Side-chain recognition between a minibinder and a nuclear transport factor 2 family protein

The target is a nuclear transport factor 2 family protein from Chryseobacterium.

Target sequence: MSFFLFIFISVSSQQHVQTDSKEIFTNEFFSNKRVHYILKDYLKKDKITIFDKDSLITDKPLNYSNARITLAIDNKLSNADLFVQYYILNPDLAYVSLWGGISAISFTFAKKGGKWIFFDYSIRETR

Starting minibinder sequence: MSEELRRVLENFRRMIEQLEKALAADPDSERIRSHLEHIEDAKRLFEQAIAAGLDPFEVVKIN

Nothing here was measured in the laboratory: the structures and the effects on binding are all computed predictions.

1. The starting design serves as the first template, the best design so far, against which a candidate is judged. The edit is phenylalanine 57 to serine, in a binder loop where the ring rests against target Ala110, Lys112 and Ile117. Predicted binding is greatly reduced. Serine reaches only Ile117, and contacts lapse in both binder helices as well. A small polar side chain probably cannot cover this largely nonpolar patch.

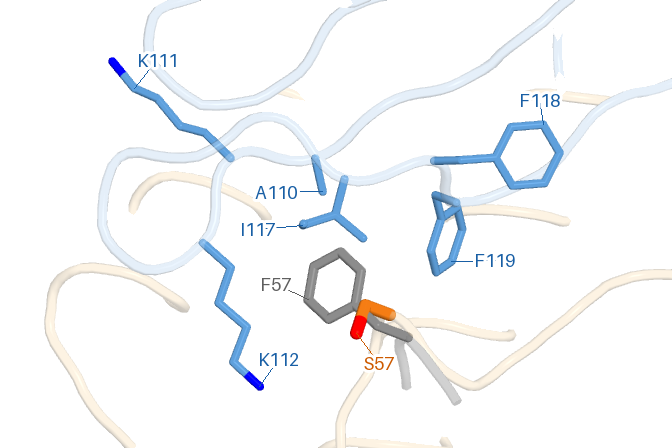
Phenylalanine 57 to serine near target Ala110, Lys112 and Ile117, with the old side chain gray, the new one orange and target residues blue. Here and below, any dashes link polar atoms that lie close in one sampled model; only those that persist from model to model count as bonds in the text.

2. In the binder's second helix, the candidate changes isoleucine 39 to phenylalanine. The isoleucine lies against target Tyr95. The result is a large reduction in predicted binding. The binder can no longer be placed reliably on the target, so its new contacts are unknown. A rigid aromatic ring may be too bulky for the space beside the tyrosine.

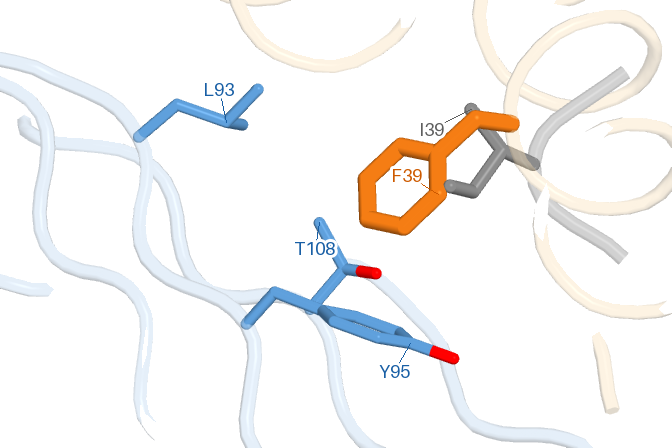
Isoleucine 39 to phenylalanine, with target Leu93, Tyr95 and Thr108.

3. Proline 56 to alanine alters a binder loop residue that only grazes target Phe119. Predicted binding is sharply reduced. Alanine makes the same marginal contact, but the neighboring binder Phe57 loses its contact with target Ile117. Because proline restricts the backbone, its likely role is to shape the loop that presents Phe57.

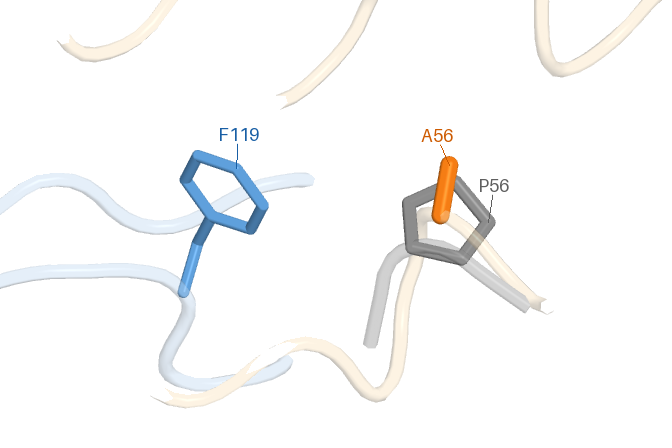
Proline 56 to alanine beside target Phe119.

4. The edit is asparagine 11 to tryptophan, in the binder's first helix. The asparagine sits among target Asn90, Asp92 and Leu93 and hydrogen bonds to the backbone of the latter two. This candidate's predicted binding is greatly reduced, and no dependable arrangement of the complex emerges. The large indole presumably neither fits the site nor reproduces the amide's hydrogen bonds.

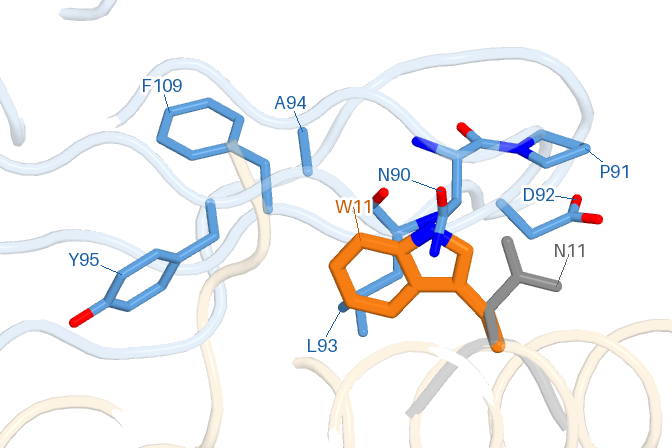
Asparagine 11 to tryptophan, laid onto the template's pose, with target Asn90, Asp92 and Leu93.

5. Arginine 31 to isoleucine removes a charge from the second helix, where the arginine only brushes target Gln85, Tyr86 and Thr126. Predicted binding is essentially unchanged, and the template stays. Isoleucine is just as peripheral, which suggests that the charge contributes little. Binder Phe12 loses contact with target Phe119 at no evident cost.

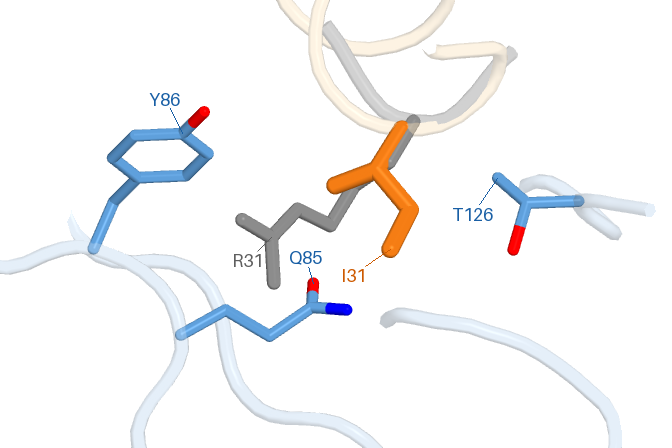
Arginine 31 to isoleucine, with target Gln85, Tyr86 and Thr126.

6. Phenylalanine 57 to alanine trims the side chain that covers target Ala110, Lys112 and Ile117 to a methyl group. A large reduction in predicted binding follows. The binder's position on the target becomes uncertain. Since alanine is nonpolar and fares poorly as serine does, the missing ring is a likelier common cause than polarity.

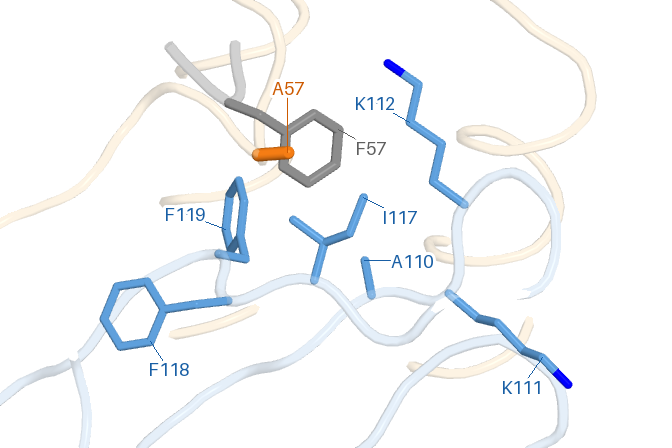
Phenylalanine 57 to alanine, with target Ala110, Lys112 and Ile117.

7. Phenylalanine 57 to glutamate puts a negative charge where the ring meets target Lys112, Ala110 and Ile117. Predicted binding is severely reduced. The modelled complex is too uncertain to show whether glutamate pairs with the lysine. Any such attraction apparently fails to repay the lost packing and the cost of drawing a carboxylate out of water.

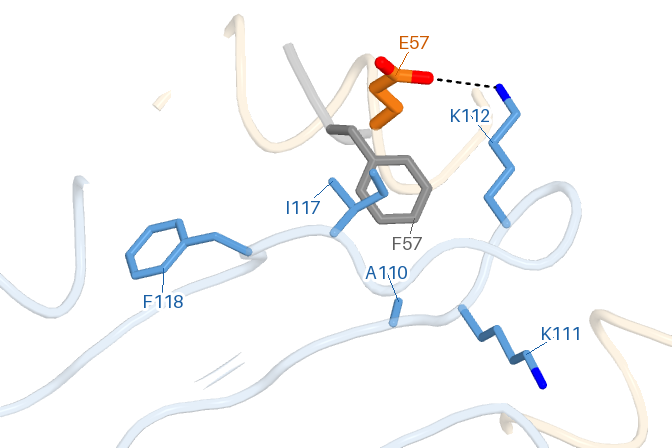
Phenylalanine 57 to glutamate near target Ala110, Lys112 and Ile117.

8. This candidate changes serine 34 to arginine in the binder's second helix, at the fringe of target Arg124 and Thr126. Predicted binding is reduced. The longer side chain reaches Thr126, but the salt bridge between binder Glu37 and target Arg124 disappears. An added positive charge may repel the target arginine or compete with it for the glutamate.

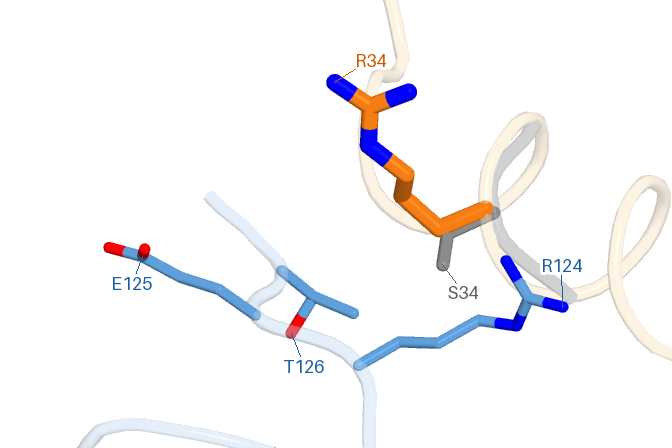
Serine 34 to arginine, with target Arg124, Glu125 and Thr126.

9. Valine 8 to isoleucine adds one carbon to a first-helix side chain that leans on target Ala110. It leaves predicted binding about the same and is not carried forward. Isoleucine keeps that contact, while binder Phe57 gains one with target Phe119. The site seems to accept either branched hydrophobic residue.

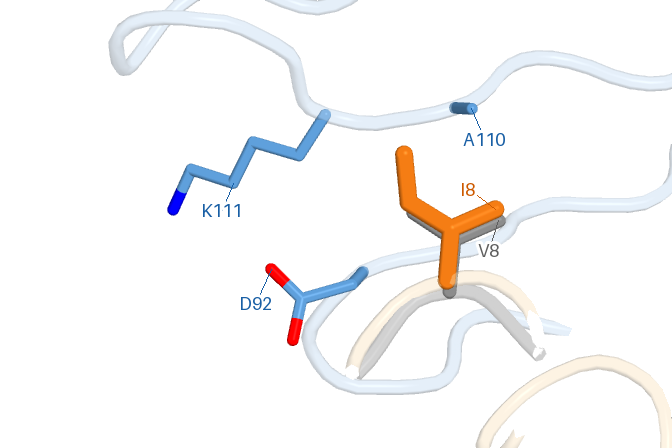
Valine 8 to isoleucine, with target Asp92, Ala110 and Lys111.

10. Glutamate 37 to proline replaces the second-helix residue that forms a salt bridge with target Arg124. Predicted binding is greatly reduced. Proline makes no lasting target contact, and binder His38 loses its hydrogen bonds to target Tyr95 and Asp120, although the first helix gains some contacts. Proline lacks a backbone amide hydrogen and probably distorts the helix, so the loss cannot be assigned to the salt bridge alone.

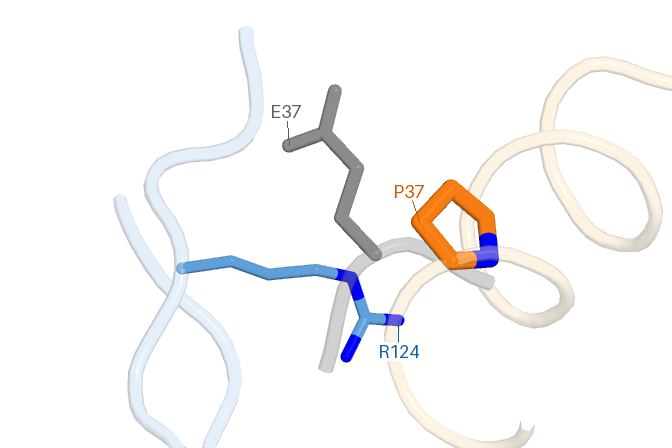
Glutamate 37 to proline beside target Arg124.

11. Arginine 31 to tyrosine brings a ring to a position in glancing contact with target Gln85, Tyr86 and Thr126. The edit reduces predicted binding. Tyrosine settles against Gln85 and Tyr86, while the hydrogen bond from binder His38 to target Tyr95 is lost. These contacts do not clearly explain the result.

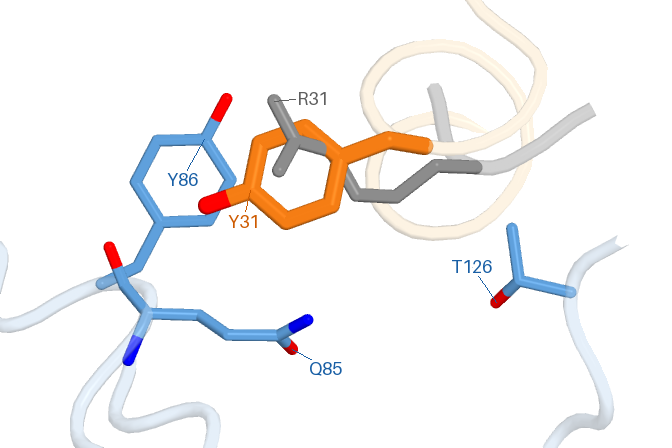
Arginine 31 to tyrosine near target Gln85, Tyr86 and Thr126.

12. Proline 56 to isoleucine places a larger hydrophobic residue where the binder loop skims target Phe119. Predicted binding is much reduced. Isoleucine engages Phe119 no further, and contacts shift elsewhere: binder Glu4 leaves target Lys112, and binder His38 loses its bond to target Asp120. Together with the alanine result, this points to proline's backbone geometry as more important than side-chain size.

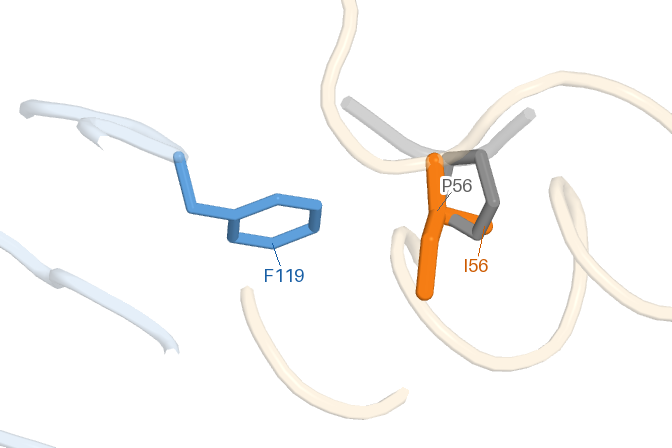
Proline 56 to isoleucine beside target Phe119.

13. Phenylalanine 57 to methionine exchanges the ring on target Ala110, Lys112 and Ile117 for a flexible nonpolar chain. Predicted binding is reduced, though less than with serine, alanine or glutamate. Methionine keeps the same partners. Hydrophobic bulk therefore seems to supply part of what the site needs, with a flat, rigid ring fitting better.

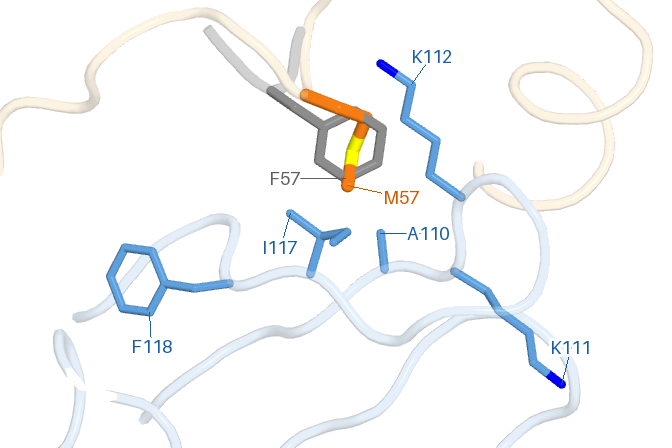
Phenylalanine 57 to methionine, with target Ala110, Lys112 and Ile117.

14. In the first helix, phenylalanine 12 to histidine alters a ring that contacts target Leu93 and Phe119. The reduction in predicted binding is large. Histidine retains only Leu93, and among other rearrangements binder Asn11 loses its hydrogen bond to the backbone of target Asp92. A polar imidazole is probably ill suited to these hydrophobic neighbors.

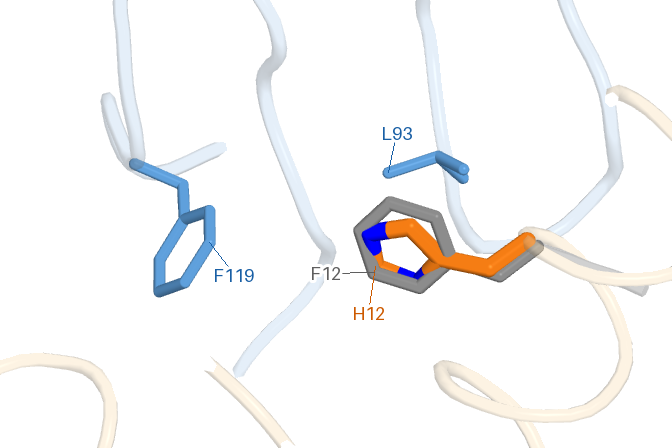
Phenylalanine 12 to histidine, with target Leu93 and Phe119.

15. Isoleucine 39 to leucine moves the branch point of the side chain lying against target Tyr95. Predicted binding is improved, and this candidate becomes the template. Leucine stays on Tyr95, while binder Met15, Arg31 and His38 gain contacts with target Asn90, Gln85 and Phe107, respectively. Leucine favors helices and adds none of phenylalanine's bulk, which may let the binder seat better. The hydrogen bond from His38 to Tyr95 is lost here too, so its absence is a doubtful explanation for earlier reductions.

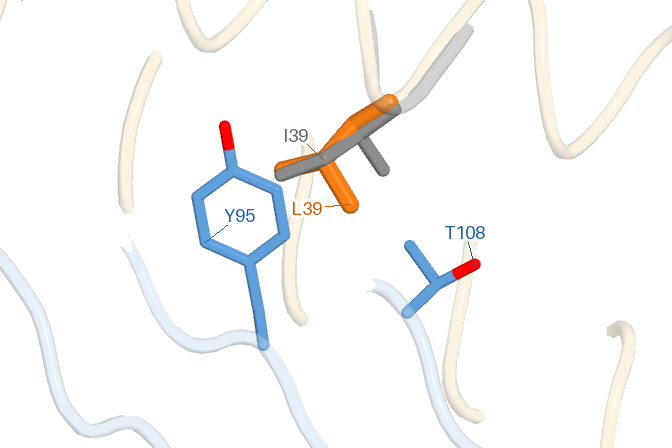
Isoleucine 39 to leucine, with target Tyr95 and Thr108.

16. On the Leu39 template, the edit is histidine 35 to asparagine. This second-helix histidine hydrogen bonds to target Gln85, Tyr95 and Ser97 and lies against Tyr86 and Tyr95. The edit improves predicted binding and joins the template. Asparagine preserves those interactions and adds a hydrogen bond from its backbone to Tyr95. Binder Glu30 now meets target Thr126, while binder Leu19 leaves Tyr86. The smaller amide plausibly lets the helix approach more closely while serving the same polar partners.

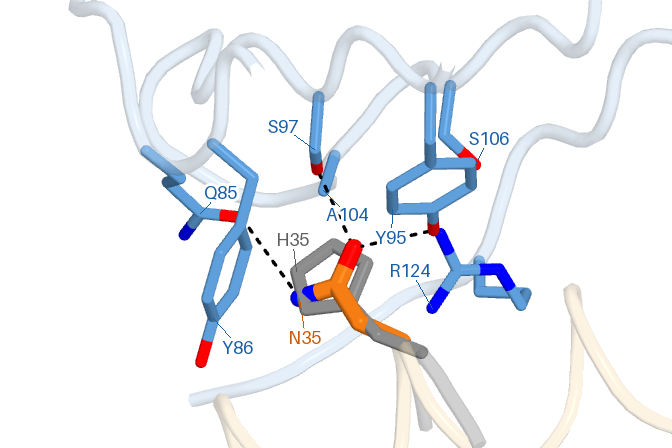
Histidine 35 to asparagine, with target Gln85, Tyr86, Tyr95 and Ser97.

17. Methionine 15 to phenylalanine changes a first-helix residue nestled among target Ile88, Asn90, Leu93 and Tyr95. Relative to the new template, predicted binding is reduced. The ring keeps these neighbors and adds target Ala94, but the backbone of binder Asn11 loses a hydrogen bond to Asn90. Methionine may conform to this surface in a way that a rigid ring cannot.

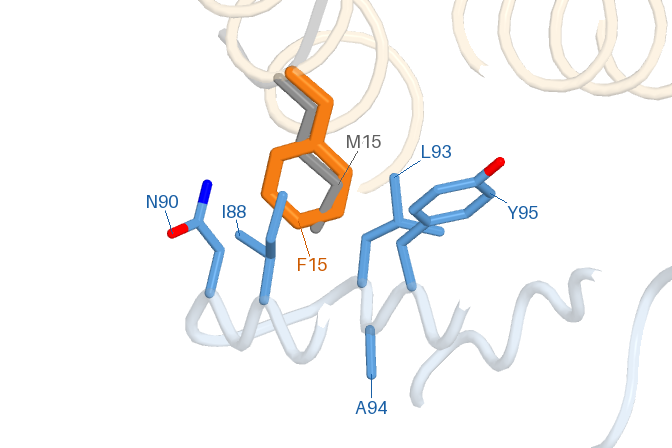
Methionine 15 to phenylalanine, with target Ile88, Asn90, Leu93, Ala94 and Tyr95.

18. Alanine 42 to serine adds a hydroxyl where the second helix rests on target Phe119. There is no appreciable change in predicted binding, and the template keeps alanine. Serine holds that contact and hydrogen bonds to target Asp120, while binder Phe12 parts from Phe119. The new bond may do no more than offset the lost packing or the hydroxyl's lost bonds to water.

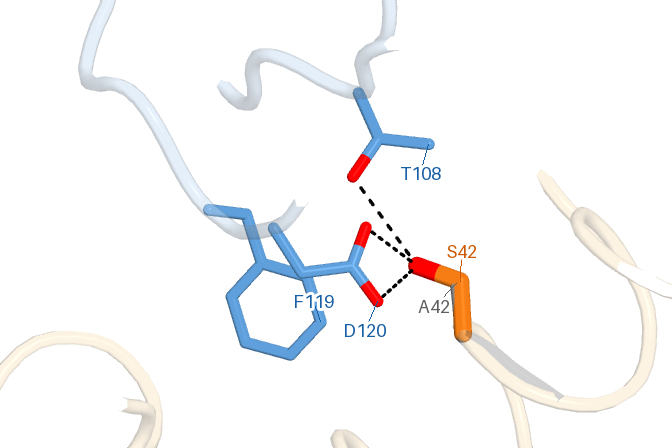
Alanine 42 to serine, with target Thr108, Phe119 and Asp120.

19. Asparagine 35 to glutamate lengthens and charges the residue that hydrogen bonds to target Gln85, Tyr95 and Ser97. The candidate shows reduced predicted binding. Glutamate still bonds to Tyr95 and Ser97, but loses the bond to Gln85 and the one from its backbone to Tyr95. Its length probably prevents the close fit of asparagine, and these neutral partners offer no countercharge.

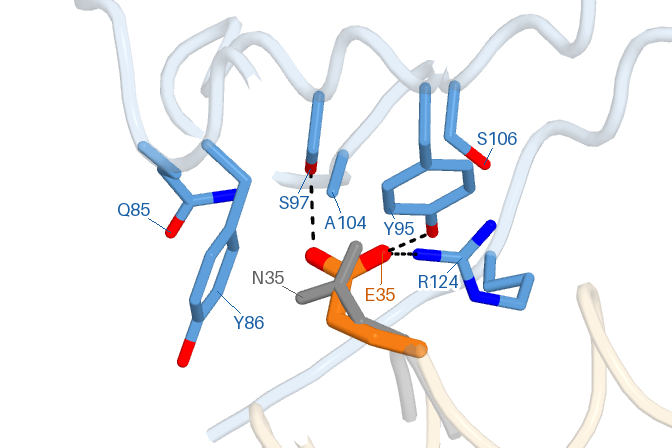
Asparagine 35 to glutamate near target Gln85, Tyr86, Tyr95 and Ser97.

The best design overall is candidate 16, which carries isoleucine 39 to leucine and histidine 35 to asparagine. Its predicted binding is improved over the starting design, and its interface is modelled with confidence.

Final sequence: MSEELRRVLENFRRMIEQLEKALAADPDSERIRSNLEHLEDAKRLFEQAIAAGLDPFEVVKIN

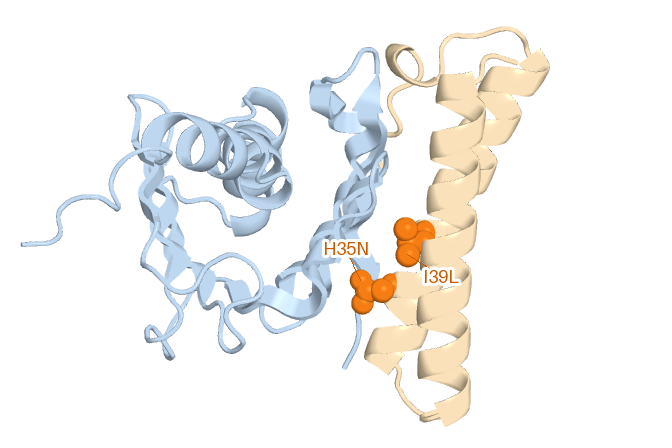
The whole final complex, with the target pale blue, the binder pale orange and the side chains that differ from the start as orange spheres.

Around target Tyr95, the predictions favor closely fitting side chains from the binder's second helix. Position 35 does best with a compact, neutral amide that bonds to target Gln85, Tyr95 and Ser97, and position 39 with leucine. Binder His38 bonds to target Ser106 and Asp120, though no edit tests it directly. In the first helix, the preferred residues are Asn11 for hydrogen bonds to the target backbone, Phe12 for nonpolar contact with target Leu93 and Phe119, and a flexible Met15. In the binder loop, the predictions favor an aromatic Phe57 over target Ala110, Lys112 and Ile117, with Pro56 beside it, probably to hold the loop's shape.

The binder tolerates isoleucine at 8 or 31 and serine at 42, without predicted gain. The changes to avoid, by the same predictions, are small or charged residues at 57, replacement of Pro56, proline at helical position 37, histidine at 12, arginine at 34, glutamate at 35, and the aromatic rings tried at 11, 15, 31 and 39. Extra contacts alone do not assure improvement, and both predicted gains come from modest changes of shape that keep a residue's existing partners.